Q: The target is a cupin type-2 domain-containing protein from a Bacillota bacterium.

Target sequence: MSVKHINEMKEVVYNSNGAQAVHKKSMIGPWNGWEDYVMRFFEIEPGGYTPKHQHPWPQYMFVMEGDGLIDWGEQEEKLQFGHSIVVPDNALHQIKNVGDRPLRFICVVPPRGDL

Starting antibody Fv, with VH and VL each numbered sequentially: VH: QVQLQQSGADLVRPGASVKLSCTASGFTFTEYAMHWVKQRPEQGLEWIGRILPGNGDTKYAPKFQDKATLTADTSSNTAYLQLSSLTSEDTAVYYCGRTGSYASWGQGTTLTVSS VL: DIVMTQSQKLMSTSVGDRVSITCKASQIVSMVVAWYQQKPGQSPKPLIYLASSRHTGVPDRFTGSGSGTDFTLTINNVQSDDLADYFCLQSYEAPYTFGAGTKLELK

The two are predicted to dock like this:
């Protein structure tokens, strides 16, 4: 059993290949006993965005704070505190921060999706 | 409780520089983008740019790229707008503020550039 | 630059009326549009963000709608206190741009 603060975790920063100002910390996964999933904490700075892409694994998300959009290709939806998102296998998606503070969310994927 | 206190009115001569200030209270200064806006009666509101005080990142409207410099001092929770090579076209009211769901604006600073 | 066009510069109304102020973007801005109210000598007061979300303390007779390029601020049951300038702002893509404003005055 353990309690760890996100400040103790390794940060990966994405600033290229279609991403801008995206920070990720992988918090819980196979290395600490959750064999089938990885729980990640994401922080996207104002004006930042993830790649617009699709992949053969799902994402399960919960928005903690900030103002964002998820772009499904043909439509966009607001992301604010309390929104949960299911991104199915191979669904085109991009997350954008359209607010003045960091967009913060939890994202759960299978281990093969924690890249 | 959110407050943005701007520096007082200023009268300056053409060719000079001026540094306008905006002191924040009631929110975490480093967590929000700070925007600057110019207002003239016949030209309306123009976005100058914004700074991310937490890391110093800036973005400027192209027309202000060579006119304005945005800085922030996190020890005093103060954002600054420096305007250089002043002309009569710089005579305006200048606002600092946050946009979006967290929108809040300072009281404005009147700048008069007179020969 | 994205141009935000408020086609009506001045609108005359009466207390109790319903008024709709429009704003058209020159390109798609999704729903990332805000509305501000400004009275003489005052800073802009936020009303609406993300096209339709009302700021805290703003009366529910103010409603926002639209997505893409066409946006509307509707004021139901206009009060004398609502006589002001109204501006739209897009913050979808830098540089952020304001509409030129619509002045609401009493007949």
């Amino acid at each position: 059993m353990s309690v760890k603060h996100i400040n103790e975790m390794k940060e990966v920063v994405y600033n290229s290949n279609g991403a801008q100002a995206v920070h990720k910390k992988s918090m819980i996964g196979p290395w600490n006993g959750w064999e089938d999933y990885v729980m990640r904490f994401f922080e996207i700075e104002p004006g930042g965005y993830t790649p617009k892409h699709q992949h053969p694994w799902p994402q399960y998300m919960f928005v903690m704070e900030g103002d964002g959009l998820i772009d499904w290709g043909e439509q966009e939806e607001k992301l604010q505190f309390g929104h949960s998102i299911v991104v199915p296998d191979n669904a085109l998606h991009q997350i954008k921060n359209v607010g003045d503070r960091p967009l913060r969310f939890i994202c759960v994927v299978p281990p093969r999706g924690d890249l | 409780q959110v407050q943005l206190q701007q520096s007082g009115a200023d009268l300056v001569r053409p060719g000079a520089s001026v540094k306008l200030s905006c002191t924040a209270s009631g929110f975490t200064f480093t967590e929000y983008a700070m925007h600057w806006v110019k207002q003239r009666p016949e030209q309306g509101l123009e976005w100058i740019g914004r700074i991310l005080p937490g890391n110093g990142d800036t973005k400027y409207a192209p027309k202000f790229q060579d006119k304005a410099t945005l800085t922030a001092d996190t020890s005093s929770n103060t954002a600054y707008l420096q305007l250089s090579s002043l002309t009569s076209e710089d005579t305006a009211v200048y606002y600092c503020g946050r946009t979006g769901s967290y929108a809040s604006w300072g009281q404005g600073t009147t700048l008069t550039v007179s020969s | 630059d994205i141009v935000m066009t408020q086609s009506q510069k001045l609108m005359s109304t009466s207390v109790g009326d319903r008024v709709s102020i429009t704003c058209k973007a020159s390109q798609i801005v999704s729903m990332v549009v805000a509305w501000y109210q400004q009275k003489p000598g005052q800073s802009p007061k936020p009303l609406i963000y993300l096209a339709s979300s009302r700021h805290t303390g703003v009366p529910d007779r103010f409603t926002g709608s639209g997505s893409g390029t066409d946006f509307t601020l509707t004021i139901n049951n206009v009060q004398s206190d609502d006589l002001a300038d109204y501006f739209c702002l897009q913050s979808y893509e830098a540089p952020y741009t304001f509409g030129a404003g619509t002045k609401l005055e009493l007949k």

A: Every structure and outcome here is computed, and none rests on a measurement.

Q: Is VL Y92L predicted to be good or bad for binding?

A: Very bad. VL Tyr92, in CDR-L3, hydrogen-bonds to target Lys96. Leucine cannot make that bond and only grazes target Val98, so the tyrosine's reach and hydroxyl probably matter. The starting design remains our reference, the best so far.

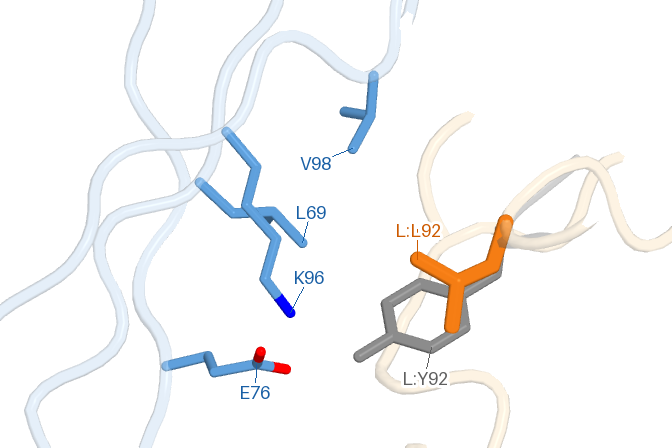
VL Y92L beside target Leu69, Glu76, Lys96 and Val98, with the old side chain gray, the new one orange and target residues blue. Dashes in these pictures mark polar contacts in a single prediction; some don't hold up in repeat predictions, and the text doesn't count them.

Q: Which direction does predicted affinity move with VH T99N?

A: Sharply downward. VH Thr99, in CDR-H3, hydrogen-bonds to target Asp100 through both backbone and side chain. Asparagine keeps only the backbone bond, and new packing of VH Glu31 against target Pro102 does not compensate. The threonine hydroxyl seems well placed for that carboxylate.

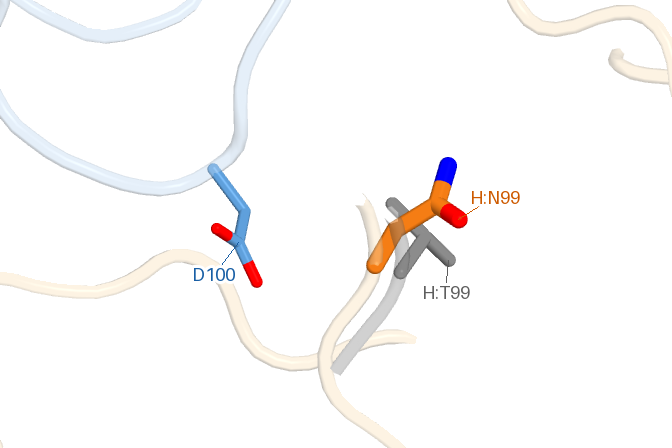
VH T99N beside target Asp100.

Q: Hypothetically, would VH R50K make binding worse or better?

A: Worse, by prediction. VH Arg50, in CDR-H2, only brushes target Pro46, and lysine has no lasting contact. CDR-H3 gains contacts with target Gly66 and Asp67, but VL Tyr92 loses its bond to target Lys96, suggesting an indirect cost.

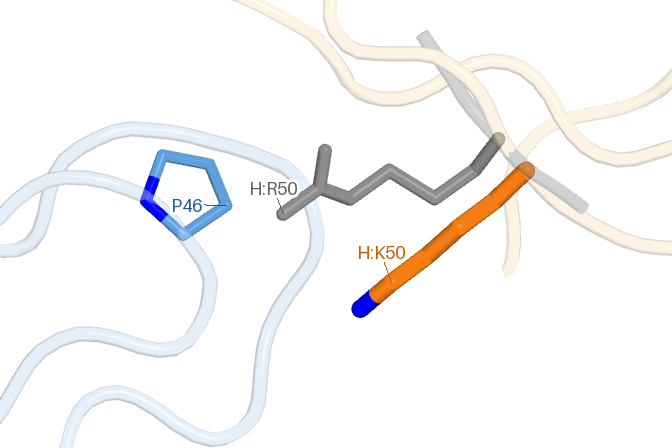
VH R50K beside target Pro46.

Q: Would you keep the VL L50N variant or drop it?

A: Drop it; predicted binding suffers badly. VL Leu50, in CDR-L2, rests against target Lys78 and hydrogen-bonds to it through the backbone. With asparagine, the complex cannot be placed reliably, so lost nonpolar packing is only a plausible explanation.

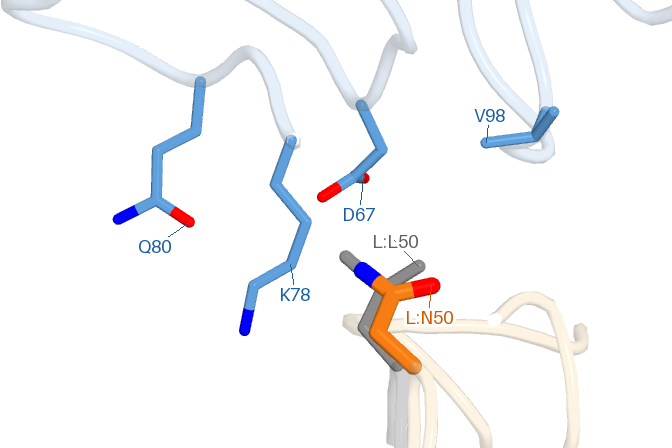
VL L50N with target Asp67, Lys78, Gln80 and Val98.

Q: Good or bad for modelled binding: VH H35K + VL M31D?

A: Bad, by a wide margin. In the reference, VH His35 in CDR-H1 packs against and hydrogen-bonds to target Asp100, while VL Met31 in CDR-L1 lies against target Leu69 and Lys78. The new charges look complementary on paper, yet no dependable binding arrangement emerges. Neither substitution can be blamed alone.

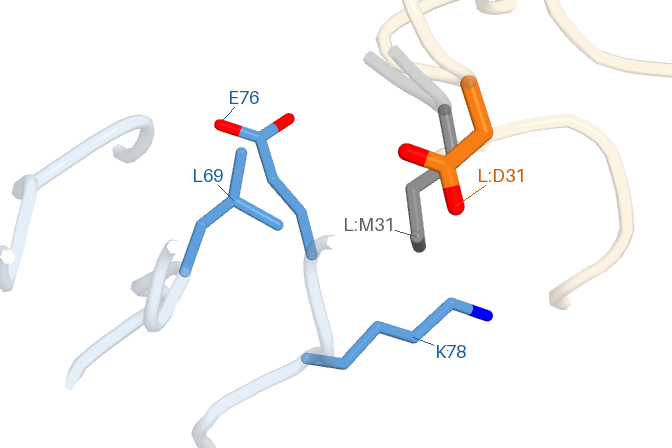
VL M31D, laid onto the reference pose, with target Leu69, Glu76 and Lys78.

Q: Which way does computed affinity go with VH E31S + Y32W?

A: Downward. In CDR-H1, VH Glu31 forms salt bridges with target Arg101 and Arg104, though it sits near target Glu65. Serine leaves only faint contacts. Tryptophan packs against target Asp100 and Arg101 but lacks the hydrogen bond VH Tyr32 makes to that arginine. The lost polar contacts may be responsible, but the two effects are not separated.

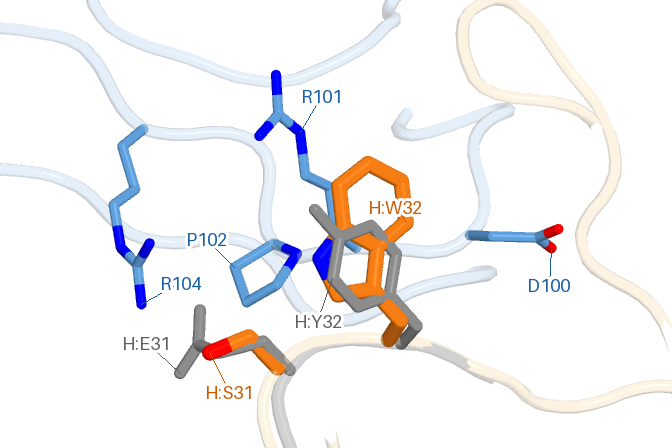
VH E31S + Y32W with target Asp100, Arg101, Pro102 and Arg104.

Q: Would VH L52N + VL Y49L be expected to make a worse binder or a better one?

A: Much worse. VH Leu52, in CDR-H2, sits against target Pro46, and the framework residue VL Tyr49 lightly touches target Asp67 and Gln80. A polar amide may suit the proline less well, but the new complex is too uncertain to show which substitution hurts.

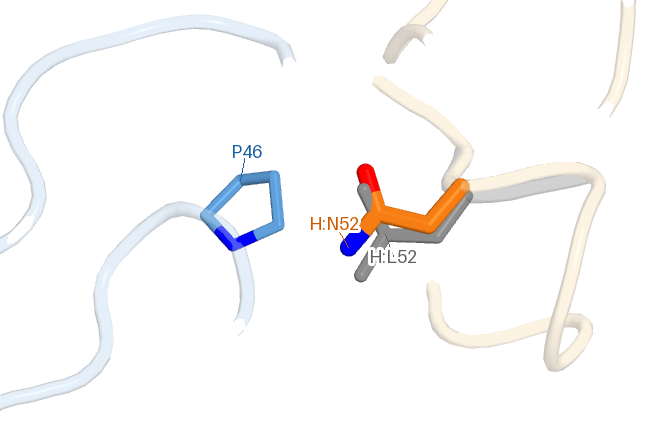
VH L52N, laid onto the reference pose, beside target Pro46.

Q: Keep or drop VH R50N?

A: Drop it; modelled binding suffers. Asparagine gives up the arginine's slight contact with target Pro46. Despite some new contacts elsewhere, VH Glu31 loses its bridge to target Arg101 and nears the like-charged target Glu43, VL Met31 leaves target Leu69, and VL Tyr92 again loses target Lys96. Together with the lysine result, this suggests VH Arg50 helps organize the surrounding loops.

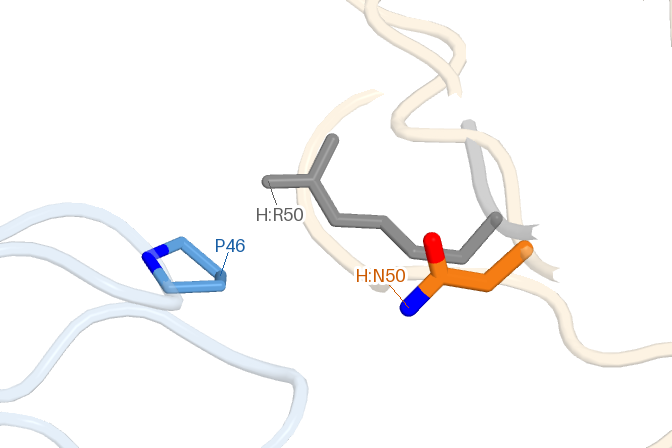
VH R50N beside target Pro46.

Q: Is VH Y32W + Y102L good or bad for predicted binding?

A: Very bad. VH Tyr32 and VH Tyr102, the latter in CDR-H3, both lie against target Arg101, and aromatic rings suit arginine's flat charged group. Changing both may dismantle that site, though there is no trustworthy structure to confirm it.

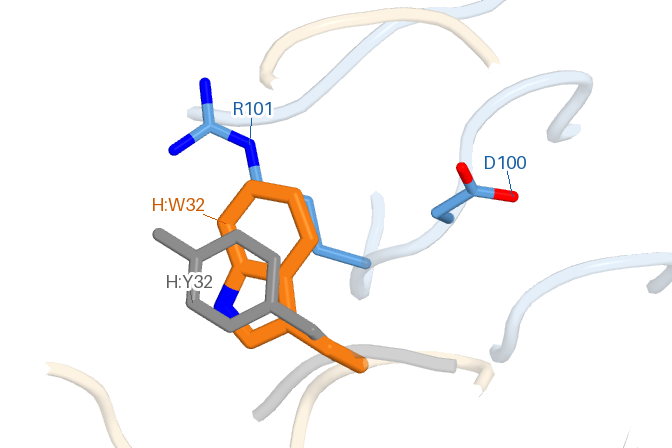
VH Y32W with target Asp100 and Arg101.

Q: Where does predicted affinity move with VL S53N?

A: Upward. VL Ser53, in CDR-L2, hydrogen-bonds to target Lys78. Asparagine keeps that partner and adds target Gln80, probably because its longer amide can span both. Nearby, VL Leu50 gains packing against target Asp67, and VL Met31 trades target Leu69 for Glu76. This design becomes the reference.

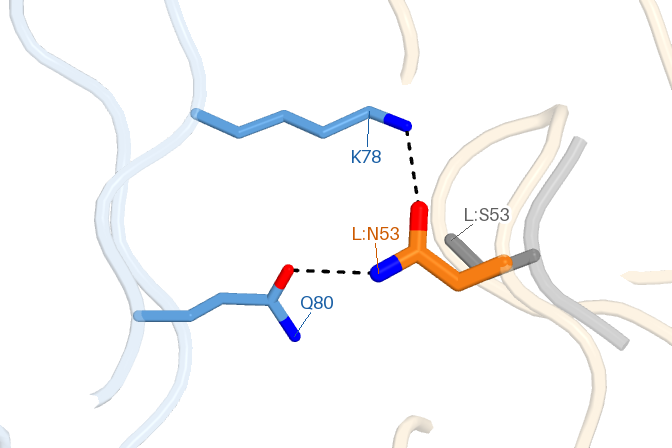
VL S53N with target Lys78 and Gln80.

Q: Hypothetically, would adding VH G54K make binding worse or better?

A: Better, as modelled. VH Gly54, in CDR-H2, has no stable target contact, whereas lysine forms a salt bridge with target Glu45. That apparently outweighs its closeness to the positive target Arg104. The reference now carries VH G54K + VL S53N.

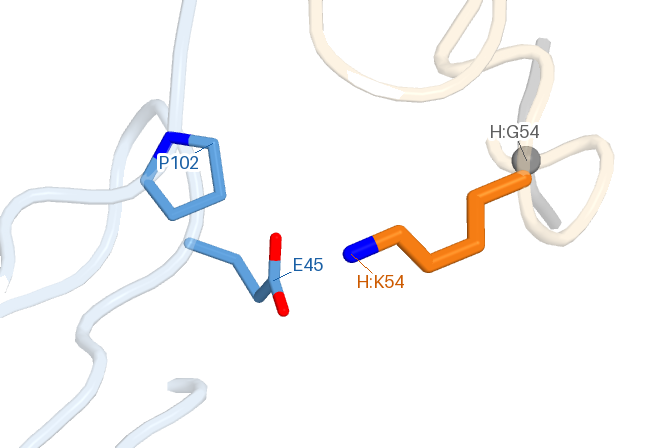
VH G54K with target Glu45 and Pro102.

Q: Would you keep VL L50D or drop it?

A: Drop it; computed binding weakens. Aspartate forms a salt bridge with target Lys78, but gives up leucine's packing and puts a negative charge near target Asp67. Some contacts appear elsewhere, while VL Ser52 loses its bond to target Lys78 and VH Lys54 its bridge to target Glu45. Both polar replacements of VL Leu50 fare poorly, which suggests a need for nonpolar surface here.

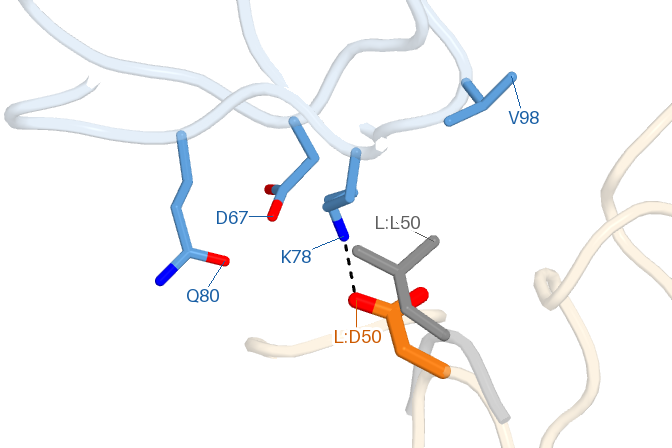
VL L50D with target Asp67, Lys78, Gln80 and Val98.

Q: Good or bad for expected binding: VH Y32F + VL N53D?

A: Good. VL Asp53 turns the hydrogen bond with target Lys78 into a salt bridge and still bonds to target Gln80. VH Phe32 gives up tyrosine's hydrogen bond but packs against target Asp100 and Arg101. VL Tyr92 also gains contact with target Leu69. The charge pairing may help, though neither substitution is tested alone. Both enter the reference.

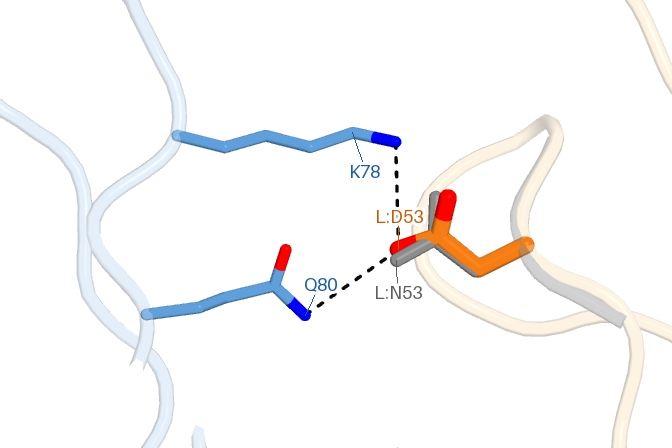
VL N53D with target Lys78 and Gln80.

Q: Which direction does modelled affinity take with VH T99N + VL S30N?

A: Steeply downward. VL Asn30, in CDR-L1, keeps serine's hydrogen bond to target Glu76 and adds packing there. However, VH Asn99 again lacks the side-chain bond to target Asp100, and VL Tyr92 leaves target Leu69. Since VH T99N is very damaging alone, it is the likelier cause.

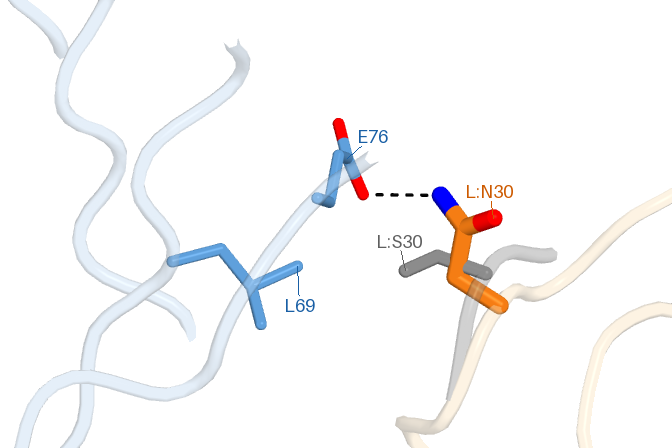
VL S30N with target Leu69 and Glu76.

Q: Would VH F32V make predicted binding worse or better?

A: Far worse. Phenylalanine covers target Asp100 and Arg101, while valine scarcely reaches the aspartate. VH His35 and the VH Thr99 backbone lose their bonds to target Asp100, and VH Glu31 loses its bridge to target Arg101. New polar contacts from VH Arg98 and VH Ser101 do not make up for this. The ring seems to hold the whole patch in place.

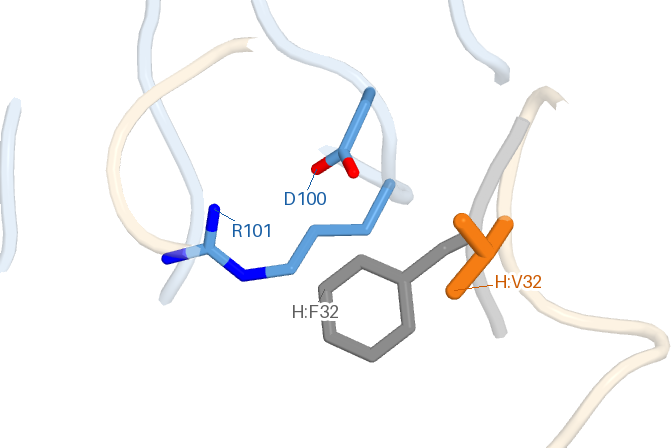
VH F32V with target Asp100 and Arg101.

Q: Which design is best overall?

A: The one carrying VH Y32F + VH G54K + VL S53D. It is predicted to bind far better than the start, with a confidently modelled interface.

Final sequence: VH: QVQLQQSGADLVRPGASVKLSCTASGFTFTEFAMHWVKQRPEQGLEWIGRILPKNGDTKYAPKFQDKATLTADTSSNTAYLQLSSLTSEDTAVYYCGRTGSYASWGQGTTLTVSS VL: DIVMTQSQKLMSTSVGDRVSITCKASQIVSMVVAWYQQKPGQSPKPLIYLASDRHTGVPDRFTGSGSGTDFTLTINNVQSDDLADYFCLQSYEAPYTFGAGTKLELK

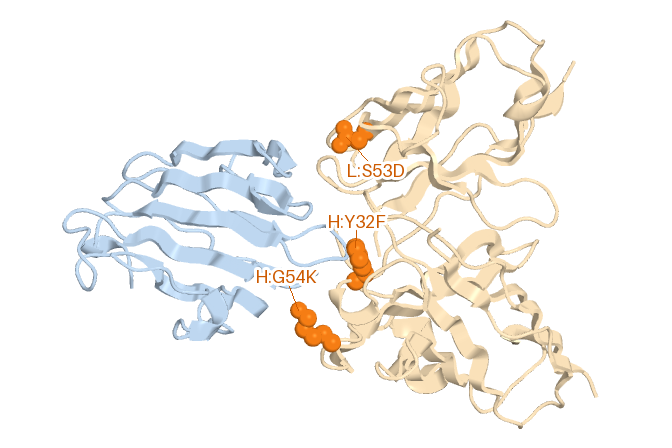
The whole final complex, with the target pale blue, the binder pale orange and side chains that differ from the start as orange spheres.

Q: What does this target want from a binder?

A: The predictions favor a close fit around the target's Asp100 and Arg101 loop. VH Thr99, VH His35 and the VH Ala33 backbone hydrogen-bond to the aspartate. The rings of VH Phe32 and VH Tyr102 meet the arginine, and acidic VH Glu31 pairs with both it and target Arg104.

Around target Lys78, they favor nonpolar packing from VL Met31 and VL Leu50, with a polar or acidic side chain at VL 53 that also reaches target Gln80. They also favor a lysine at VH 54 for target Glu45 and a tyrosine at VL 92 for target Lys96.

They disfavor a small side chain at VH 32, asparagine at VH 99, leucine at VL 92 and polar residues at VL 50, even one that makes a salt bridge. Replacing VH Arg50 is also disfavored, although it hardly contacts the target.